Substitutions in a nanobody against a Desulfovibrio YbeY-like hydrolase

The target is a YbeY-like metal-dependent hydrolase from Desulfovibrio, possibly a single domain of it.

Target sequence: MDECVVVVEYPAHAWLSPFAPRELAVAVRAMAHTAANLTCSTSLSVDLHLVDDAAIQFANRKYMACAGPTNVLSFPGGEGMRGILLFSLDTFGRECLLYGQEPATHILRLLAHGMGHLAGLGHGAVMDTVCAACFEAARVAVD

Starting nanobody, numbered sequentially rather than by an antibody scheme: DVQLQASGGGSVQAGGSLRLSCVASQNVFSFSSVGWYRQVPGSQRERVALILGSIILYAGSVEGRFTISRDNAKNSIYLQMNNLKPEDSAVYYCRAVRGRDYWGQGTQVTVSS

The two are predicted to dock like this:
């Protein structure tokens, strides 16, 4: 299993994360291992990029043909290639404030959902099961 | 350890073009993130363009005018800057990330009207 990497693309926003980059890397690695095992997939290598709303909005428009910022985007890499998660710390922070989400729980749920998409899943019962397993594996790994 | 050497800056008139180069001491496809940032004195560095694996991100103010690229054979990251404007004047820094941030020394771009 290849190393999972967390990149802070905008250091001024890093304080919005409830976990340090190293802790997020541990979480994402646990999720990738879990998702790969449950989907009988080749090992999943993931780069997590912590970005701002401007960056994720650009990617959302350019690559997804969608308007506005969002919380997380997944870019599957194919077999033997690294998957990419873009995560907006700005949108995440707003969601925690507006919807009363506990930050540590919320970030892990969003990343688990992104991981399900990197593993090739669409919405449905299998996705829900994989996301729940990824969330638990990551929660235990960072605790 | 990774070393980055930026070059290609200079003075041009508005509407002109420049190509910035950043030579890395290692394979430029081995980095999780490569990109160009710029800084005007008294301001924070701002993101100009990033390559994150298969995806490319641009600042809105440069989209359509600037193009970022990599060349594995030359271990280089480039920024082609077209239709330059006075507000593009800044010190441009290349950045590469593998475990930690590595920054080039910067190259000055000055655009006169």
């Amino acid at each position: 299993m290849d190393e999972c990497v967390v990149v802070v693309e905008y250091p001024a926003h890093a304080w919005l994360s409830p976990f340090a980059p190293r802790e997020l890397a541990v979480a994402v690695r646990a999720m990738a291992h879990t998702a790969a095992n449950l989907t009988c997939s080749t090992s999943l290598s993931v780069d997590l990029h912590l970005v701002d709303d401007a960056a994720i909005q650009f990617a959302n428009r350019k690559y997804m043909a969608c308007a506005g910022p969002t919380n997380v985007l997944s870019f599957p890499g194919g077999e033997g290639m690294r998957g990419i998660l873009l995560f907006s710390l700005d949108t995440f922070g707003r969601e925690c404030l507006l919807y009363g989400q506990e930050p540590a729980t919320h970030i892990l749920r969003l990343l688990a959902h992104g991981m399900g998409h990197l593993a090739g899943l669409g919405h449905g019962a299998v996705m829900d099961t994989v996301c729940a397993a990824c969330f638990e594996a990551a929660r235990v790994a960072v605790d | 350890d990774v070393q980055l050497q930026a070059s290609g800056g200079g003075s041009v008139q508005a509407g002109g073009s420049l190509r910035l180069s950043c030579v890395a001491s290692q394979n430029v496809f081995s980095f999780s993130s490569v990109g160009w940032y710029r800084q005007v004195p008294g301001s924070q560095r701002e993101r100009v363009a990033l390559i994150l694996g298969s995806i490319i991100l641009y600042a809105g103010s440069v989209e359509g005018r600037f193009t970022i690229s990599r060349d594995n054979a030359k271990n280089s990251i480039y920024l082609q800057m077209n239709n330059l404007k006075p507000e593009d004047s800044a010190v441009y820094y290349c950045r590469a990330v593998r475990g930690r941030d590595y920054w080039g020394q910067g190259t000055q771009v000055t655009v006169s009207s």

Every structure and every effect on binding described here comes from computation, not experiment.

Is Ser32→Asp predicted to impair the nanobody's binding to the target?

Result: Yes, predicted binding is impaired, and the starting design remains the reference. Ser32, in CDR1, only grazes the target's Val5, Val7, Asp47 and His49. The aspartate packs against Val5, while elsewhere binder Arg47 gains a hydrogen bond to target Tyr10 and binder Leu50 loses contact with target Glu9. A negative charge probably sits poorly among two valines and another aspartate.

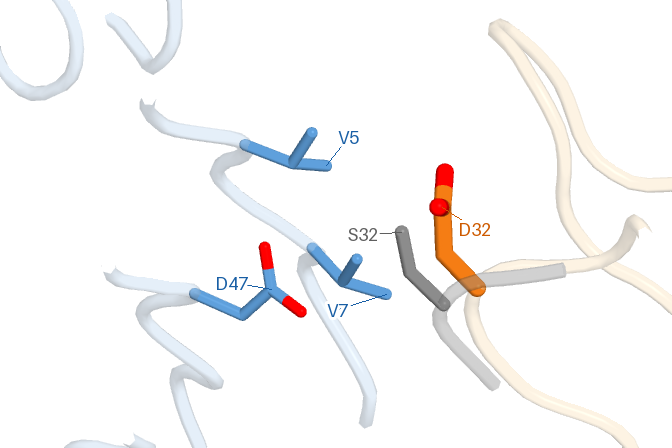
Ser32→Asp near target Val5, Val7 and Asp47, with the old side chain in gray, the new one in orange and target residues in blue. Each close-up shows one of several predicted models, with close polar atoms joined by dashes; the description keeps to bonds found in a majority of the models.

In terms of predicted binding, is Ser32→Leu an improvement or a regression over the reference?

Result: A large regression. With leucine in place of the lightly touching serine, the nanobody has no reliable modelled pose, so there are no new contacts to read. The target's nearby valines might seem to invite a hydrophobic partner, but leucine may simply be too bulky here.

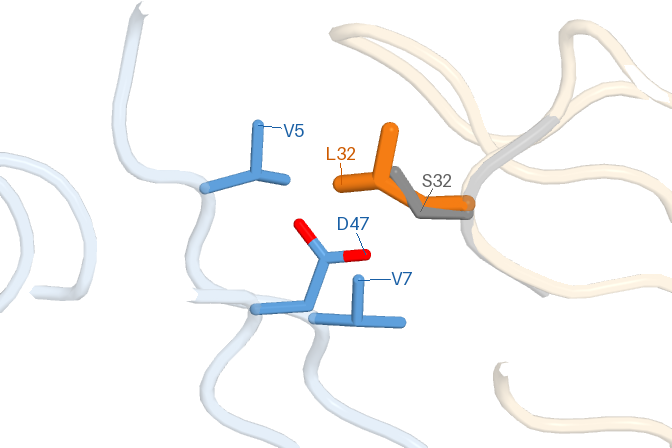
Ser32→Leu overlaid on the reference pose, near target Val5, Val7 and Asp47.

Should the Tyr58→Asp variant be expected to bind the target worse than the reference?

Result: No, it is predicted to bind better, and it becomes the reference. At this CDR2 position, tyrosine and aspartate both pack against Phe58 in a target helix, so the contacts do not explain the gain. The aromatic ring is evidently dispensable. An acid may suit a helix that also carries Arg61 and Lys62, although no new salt bridge appears.

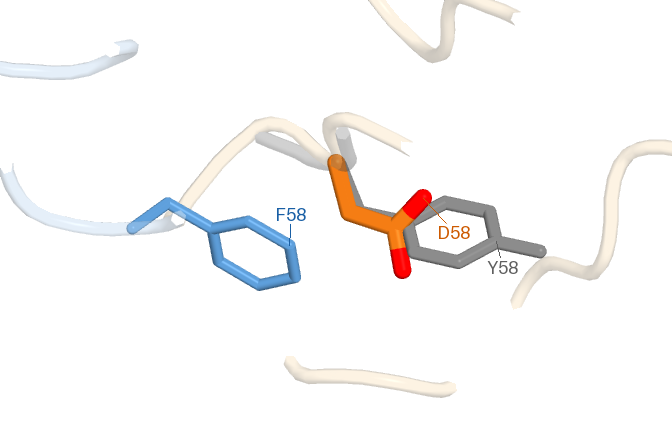
Tyr58→Asp beside target Phe58.

Does Leu52→Ile reduce the nanobody's predicted affinity?

Result: No, it leaves it about as it is, and the reference stays. Leu52, in CDR2, rests on His49 in a target strand. Isoleucine keeps that contact and adds target Glu9 and Ile84, and binder Ile55 also packs against Ile84. The two side chains are alike in size and hydrophobicity, and the extra contacts bring no clear benefit.

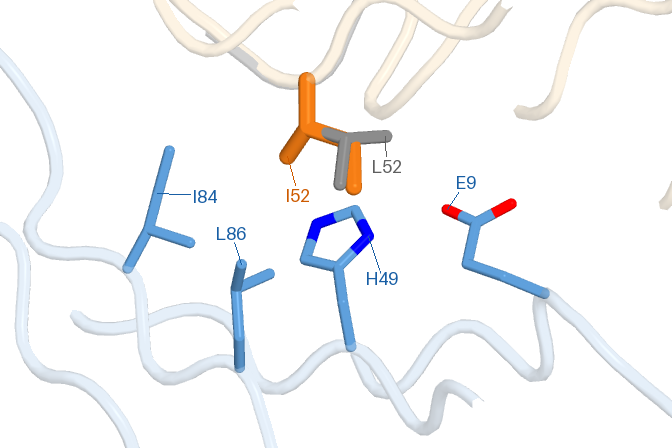
Leu52→Ile among target Glu9, His49, Ile84 and Leu86.

What is the computed binding outcome of Leu52→Ser?

Result: A large reduction. Serine still touches target His49 and even forms a hydrogen bond to it, and binder Ile55 picks up target Ile84. However, two hydrogen bonds disappear: one from binder Ser33 to target Glu9, and one from binder Arg95 to the backbone of target Val8. A hydroxyl at this position may disturb the neighboring polar network, costing more than its own bond returns.

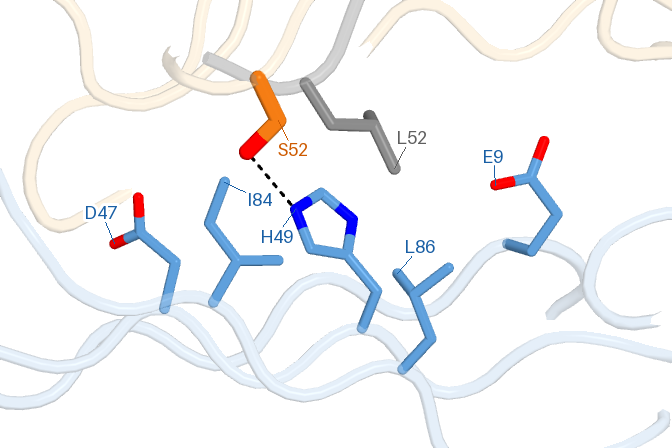
Leu52→Ser with target Glu9, Asp47, His49, Ile84 and Leu86.

Does Ile55→Gly impair binding in the model?

Result: Yes, severely. In the reference, this CDR2 isoleucine lies against the aromatic rings of target Tyr63 and Phe75, and the glycine variant cannot be placed on the target with confidence. Removing the side chain probably takes away a hydrophobic anchor and may also loosen the loop.

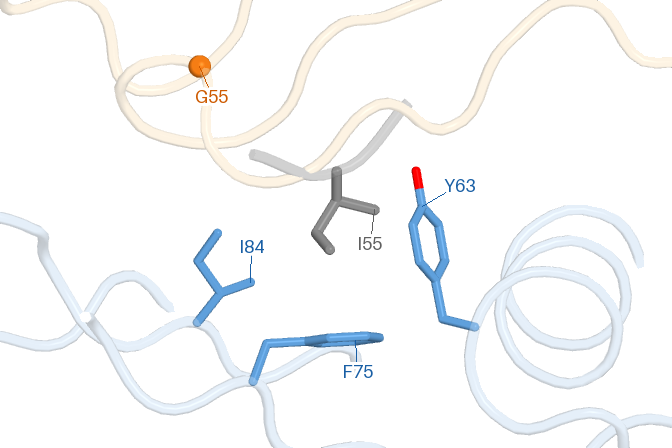
Ile55→Gly overlaid on the reference pose, near target Tyr63, Phe75 and Ile84.

Is Ser32→Gly a predicted improvement or a regression?

Result: A large regression. Glycine still skims target Val5, Asp47 and His49, but no longer Val7. Its neighbors gain contacts, binder Phe31 with target Val5 and Arg82, and binder Ser33 with Val7, so lost packing is a poor explanation. Glycine may make CDR1 too flexible. Taken with the aspartate and leucine variants, this suggests a position suited to a small, neutral side chain.

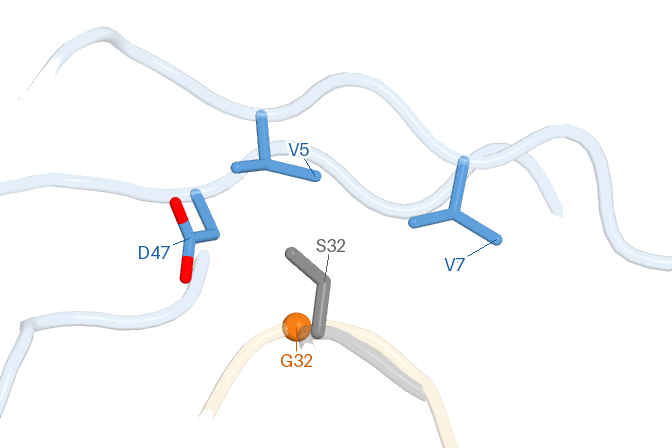
Ser32→Gly near target Val5, Val7 and Asp47.

Should Leu52→Ala + Asp58→Glu be expected to bind worse than the reference?

Result: No, its predicted binding is about the same, and neither substitution is carried forward. Alanine maintains the packing on target His49, and glutamate the packing on target Phe58. The contrast with serine suggests that nonpolar character matters more at binder position 52 than filling the space does, though the paired substitutions could be offsetting each other.

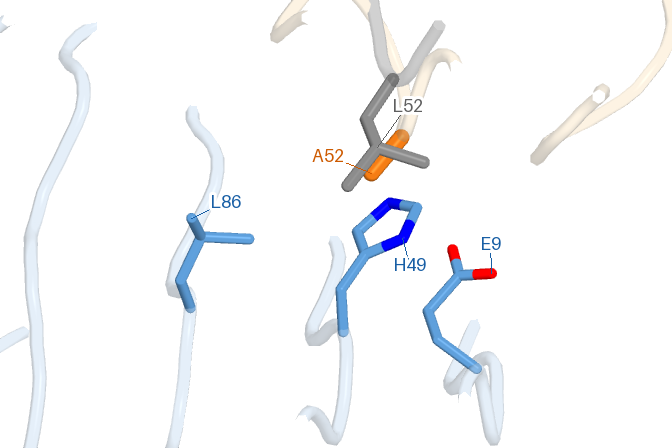
Leu52→Ala with target Glu9, His49 and Leu86.

Does Ser33→Asn reduce the computed affinity?

Result: Yes, it reduces it greatly. Ser33, in CDR1, forms a hydrogen bond to target Glu9. The longer asparagine bonds instead to target Asp47 and His49 and packs on the histidine, while binder Leu57 gains contact with target Leu86. Binder Arg95 loses both its salt bridge to Glu9 and its hydrogen bond to the Val8 backbone. The new bonds apparently cannot make up for the network around Glu9.

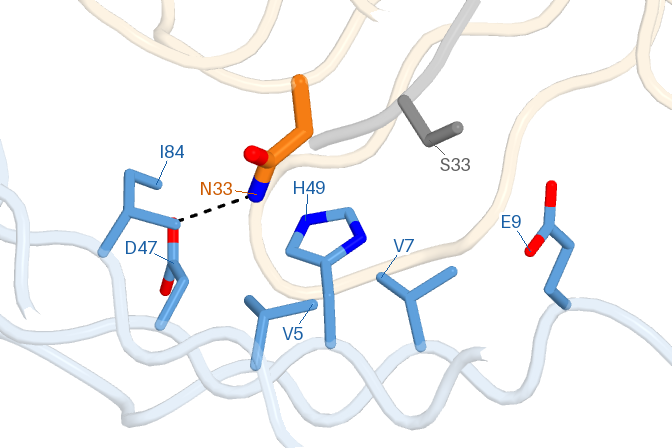
Ser33→Asn with target Val7, Glu9, Asp47 and His49.

What is the predicted binding outcome of Leu52→Trp?

Result: A large reduction. Leucine fits against target His49, whereas tryptophan leaves the model without a dependable binding arrangement. Tryptophan is also hydrophobic, but its rigid double ring is probably more than this site can hold.

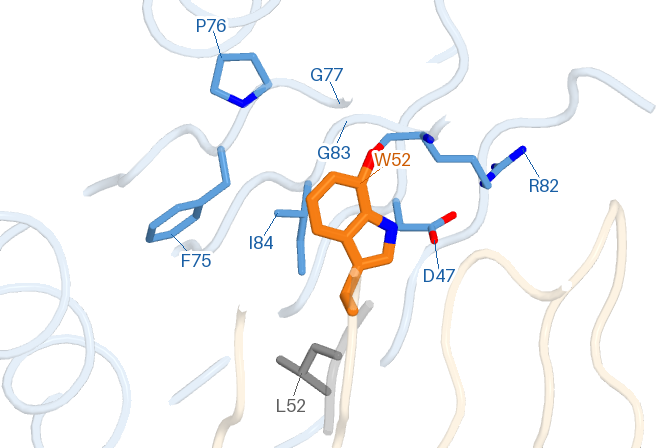
Leu52→Trp with target Asp47, Phe75, Arg82 and Ile84.

Is Leu50→Arg + Asp58→Ala predicted to impair binding?

Result: Yes, predicted binding is impaired. In CDR2, Arg50 replaces leucine's packing on target Glu9 with a salt bridge, and Ala58 still touches target Phe58. Glu9 already pairs with binder Arg95, so a second arginine may crowd positive charge into the site. Removing the acid at binder position 58 could also be responsible, and this variant cannot separate the two effects.

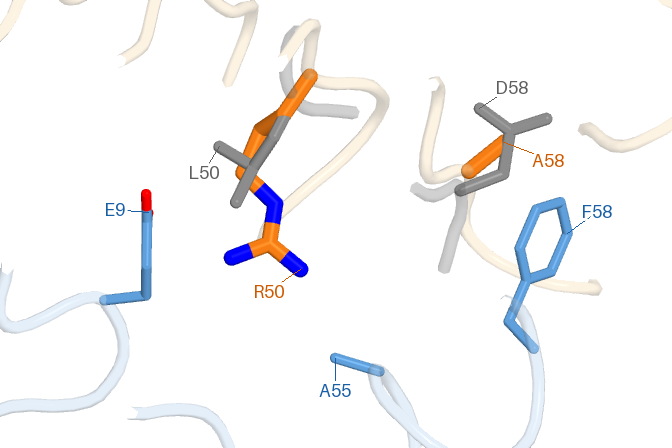
Leu50→Arg + Asp58→Ala with target Glu9, Ala55 and Phe58.

For modelled binding, is Leu57→Arg an improvement or a regression?

Result: A large regression. Leu57, in CDR2, packs against Ala59 in a target helix, and the arginine variant yields no trustworthy complex. A long, charged side chain is probably a poor match for a nonpolar surface that offers it little to bond with.

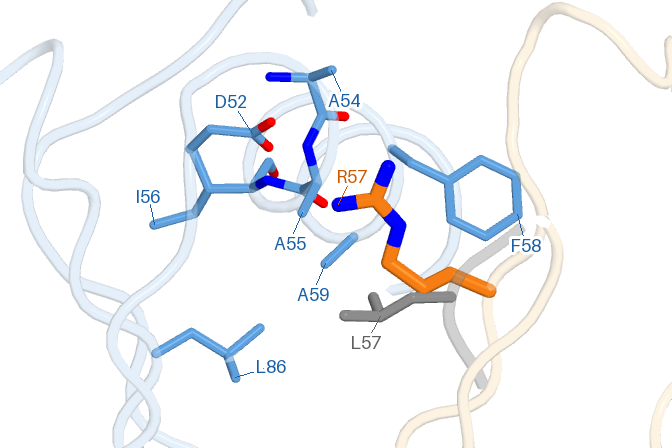
Leu57→Arg overlaid on the reference pose, near target Ala55, Phe58, Ala59 and Leu86.

Should Ser54→Pro + Asp58→Glu be expected to bind worse than the reference?

Result: No, it is predicted to bind better, and both substitutions enter the new reference. Ser54, in CDR2, makes only glancing contact with target Tyr63, Met81 and Ile84. Proline packs against Met81 and Ile84, binder Ile55 also gains Ile84, and Glu58 keeps the contact with target Phe58. Proline's nonpolar ring plausibly suits this hydrophobic patch and may stiffen the loop, but neither substitution is tested alone, so the credit belongs to the pair.

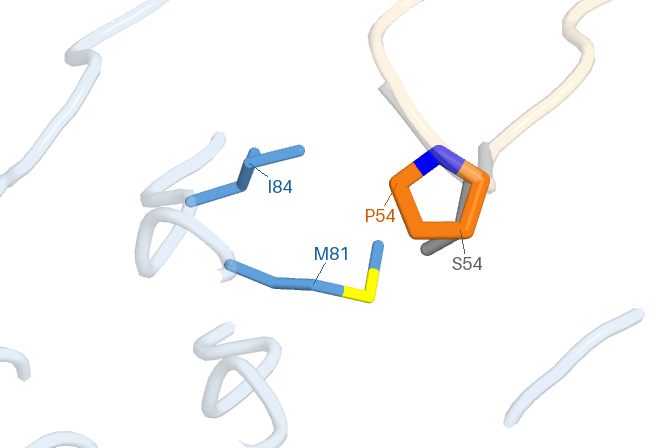
Ser54→Pro beside target Met81 and Ile84.

Does Gly53→Leu + Arg95→Lys reduce the predicted affinity?

Result: Yes, by a wide margin. In CDR2, Leu53 only brushes target Ile84, as glycine did. In CDR3, Lys95 retains the salt bridge to target Glu9 but lacks arginine's hydrogen bond to the Val8 backbone. Binder Arg47 also loses a salt bridge to target Asp52, and binder Ile55 loses its packing on Ile84. Lysine may be unable to serve two partners as arginine's broad guanidinium group does, and leucine may strain a loop shaped around glycine. Either or both could account for the loss.

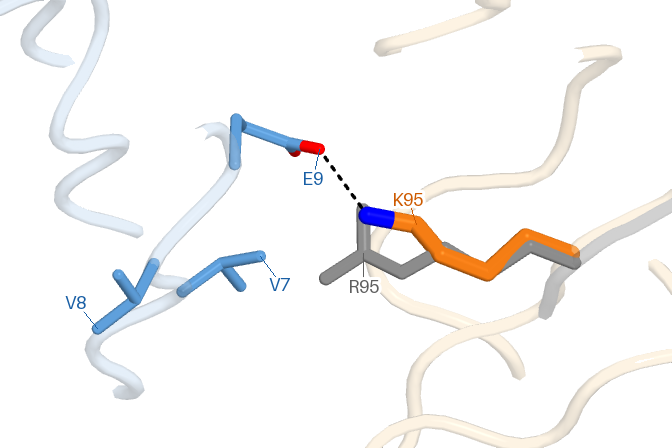
Arg95→Lys with target Val7, Val8 and Glu9.

What is the modelled binding outcome of Leu52→Arg?

Result: A large reduction. Where leucine packs on target His49, arginine gives no credible pose, despite the acidic Glu9 and Asp47 nearby on the target. It combines bulk with polarity, and the tryptophan and serine variants suggest that each is unwelcome here.

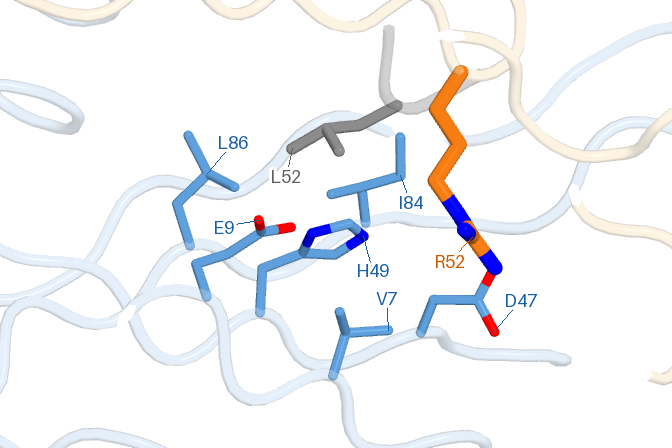
Leu52→Arg among target Glu9, Asp47, His49, Ile84 and Leu86.

Is Val97→Ala predicted to impair binding?

Result: No, it improves predicted binding and is carried forward. At this CDR3 position, alanine packs against target Val7 just as valine does, and binder Ser32 gains a hydrogen bond to target Asp47. The smaller side chain may let CDR1 settle closer to the target's strands.

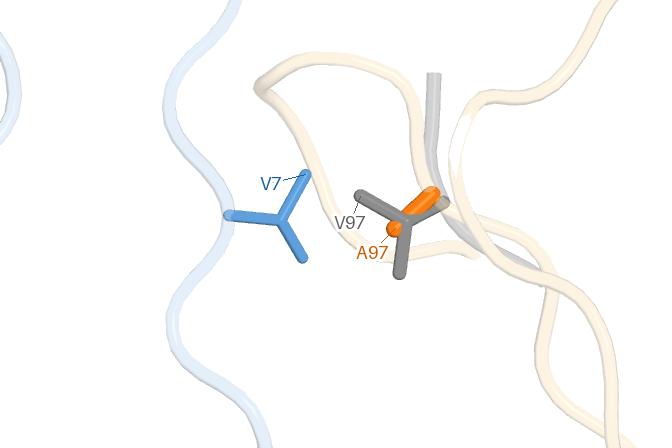
Val97→Ala beside target Val7.

This last variant is the best design overall. It differs from the start by Ser54→Pro + Tyr58→Glu + Val97→Ala, has a confidently modelled interface and is predicted to bind far better.

Final sequence: DVQLQASGGGSVQAGGSLRLSCVASQNVFSFSSVGWYRQVPGSQRERVALILGPIILEAGSVEGRFTISRDNAKNSIYLQMNNLKPEDSAVYYCRAARGRDYWGQGTQVTVSS

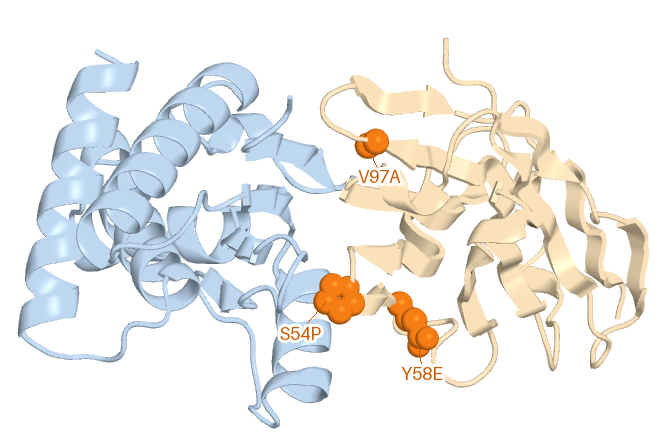
The final complex, with the target in pale blue, the nanobody in pale orange and the side chains that differ from the start as orange spheres.

Against this target, the predictions favor an intact polar network on the strands. Binder Ser33 and Arg95 both engage target Glu9, Arg95 also holds the Val8 backbone, and binder Ser32 bonds to target Asp47. Nearby, they favor modest nonpolar side chains: leucine or isoleucine at binder position 52 against target His49, with alanine possibly tolerated, and alanine at 97 against target Val7.

They also favor hydrophobic packing from CDR2, with binder Ile55 on target Tyr63, Phe75 and Ile84, and binder Leu57 on target Ala59. Binder Pro54 against target Ile84 is favored together with Glu58, and an acid at binder position 58 does better than tyrosine beside target Phe58. The framework contributes too, though no variant tests it: binder Arg47 and Glu63 form salt bridges with target Asp52 and Arg61 respectively, and binder Tyr37, Gln44 and Arg45 gather around target Tyr10.

The predictions argue against replacing either serine at binder positions 32 and 33, placing polar or very large residues at 52, removing the side chain at 55 or putting arginine at 57. Arginine at 50, leucine at 53 and lysine at 95 are suspect, though each appears only in a pair. A new hydrogen bond is not favored when it comes at the expense of those around target Val8 and Glu9.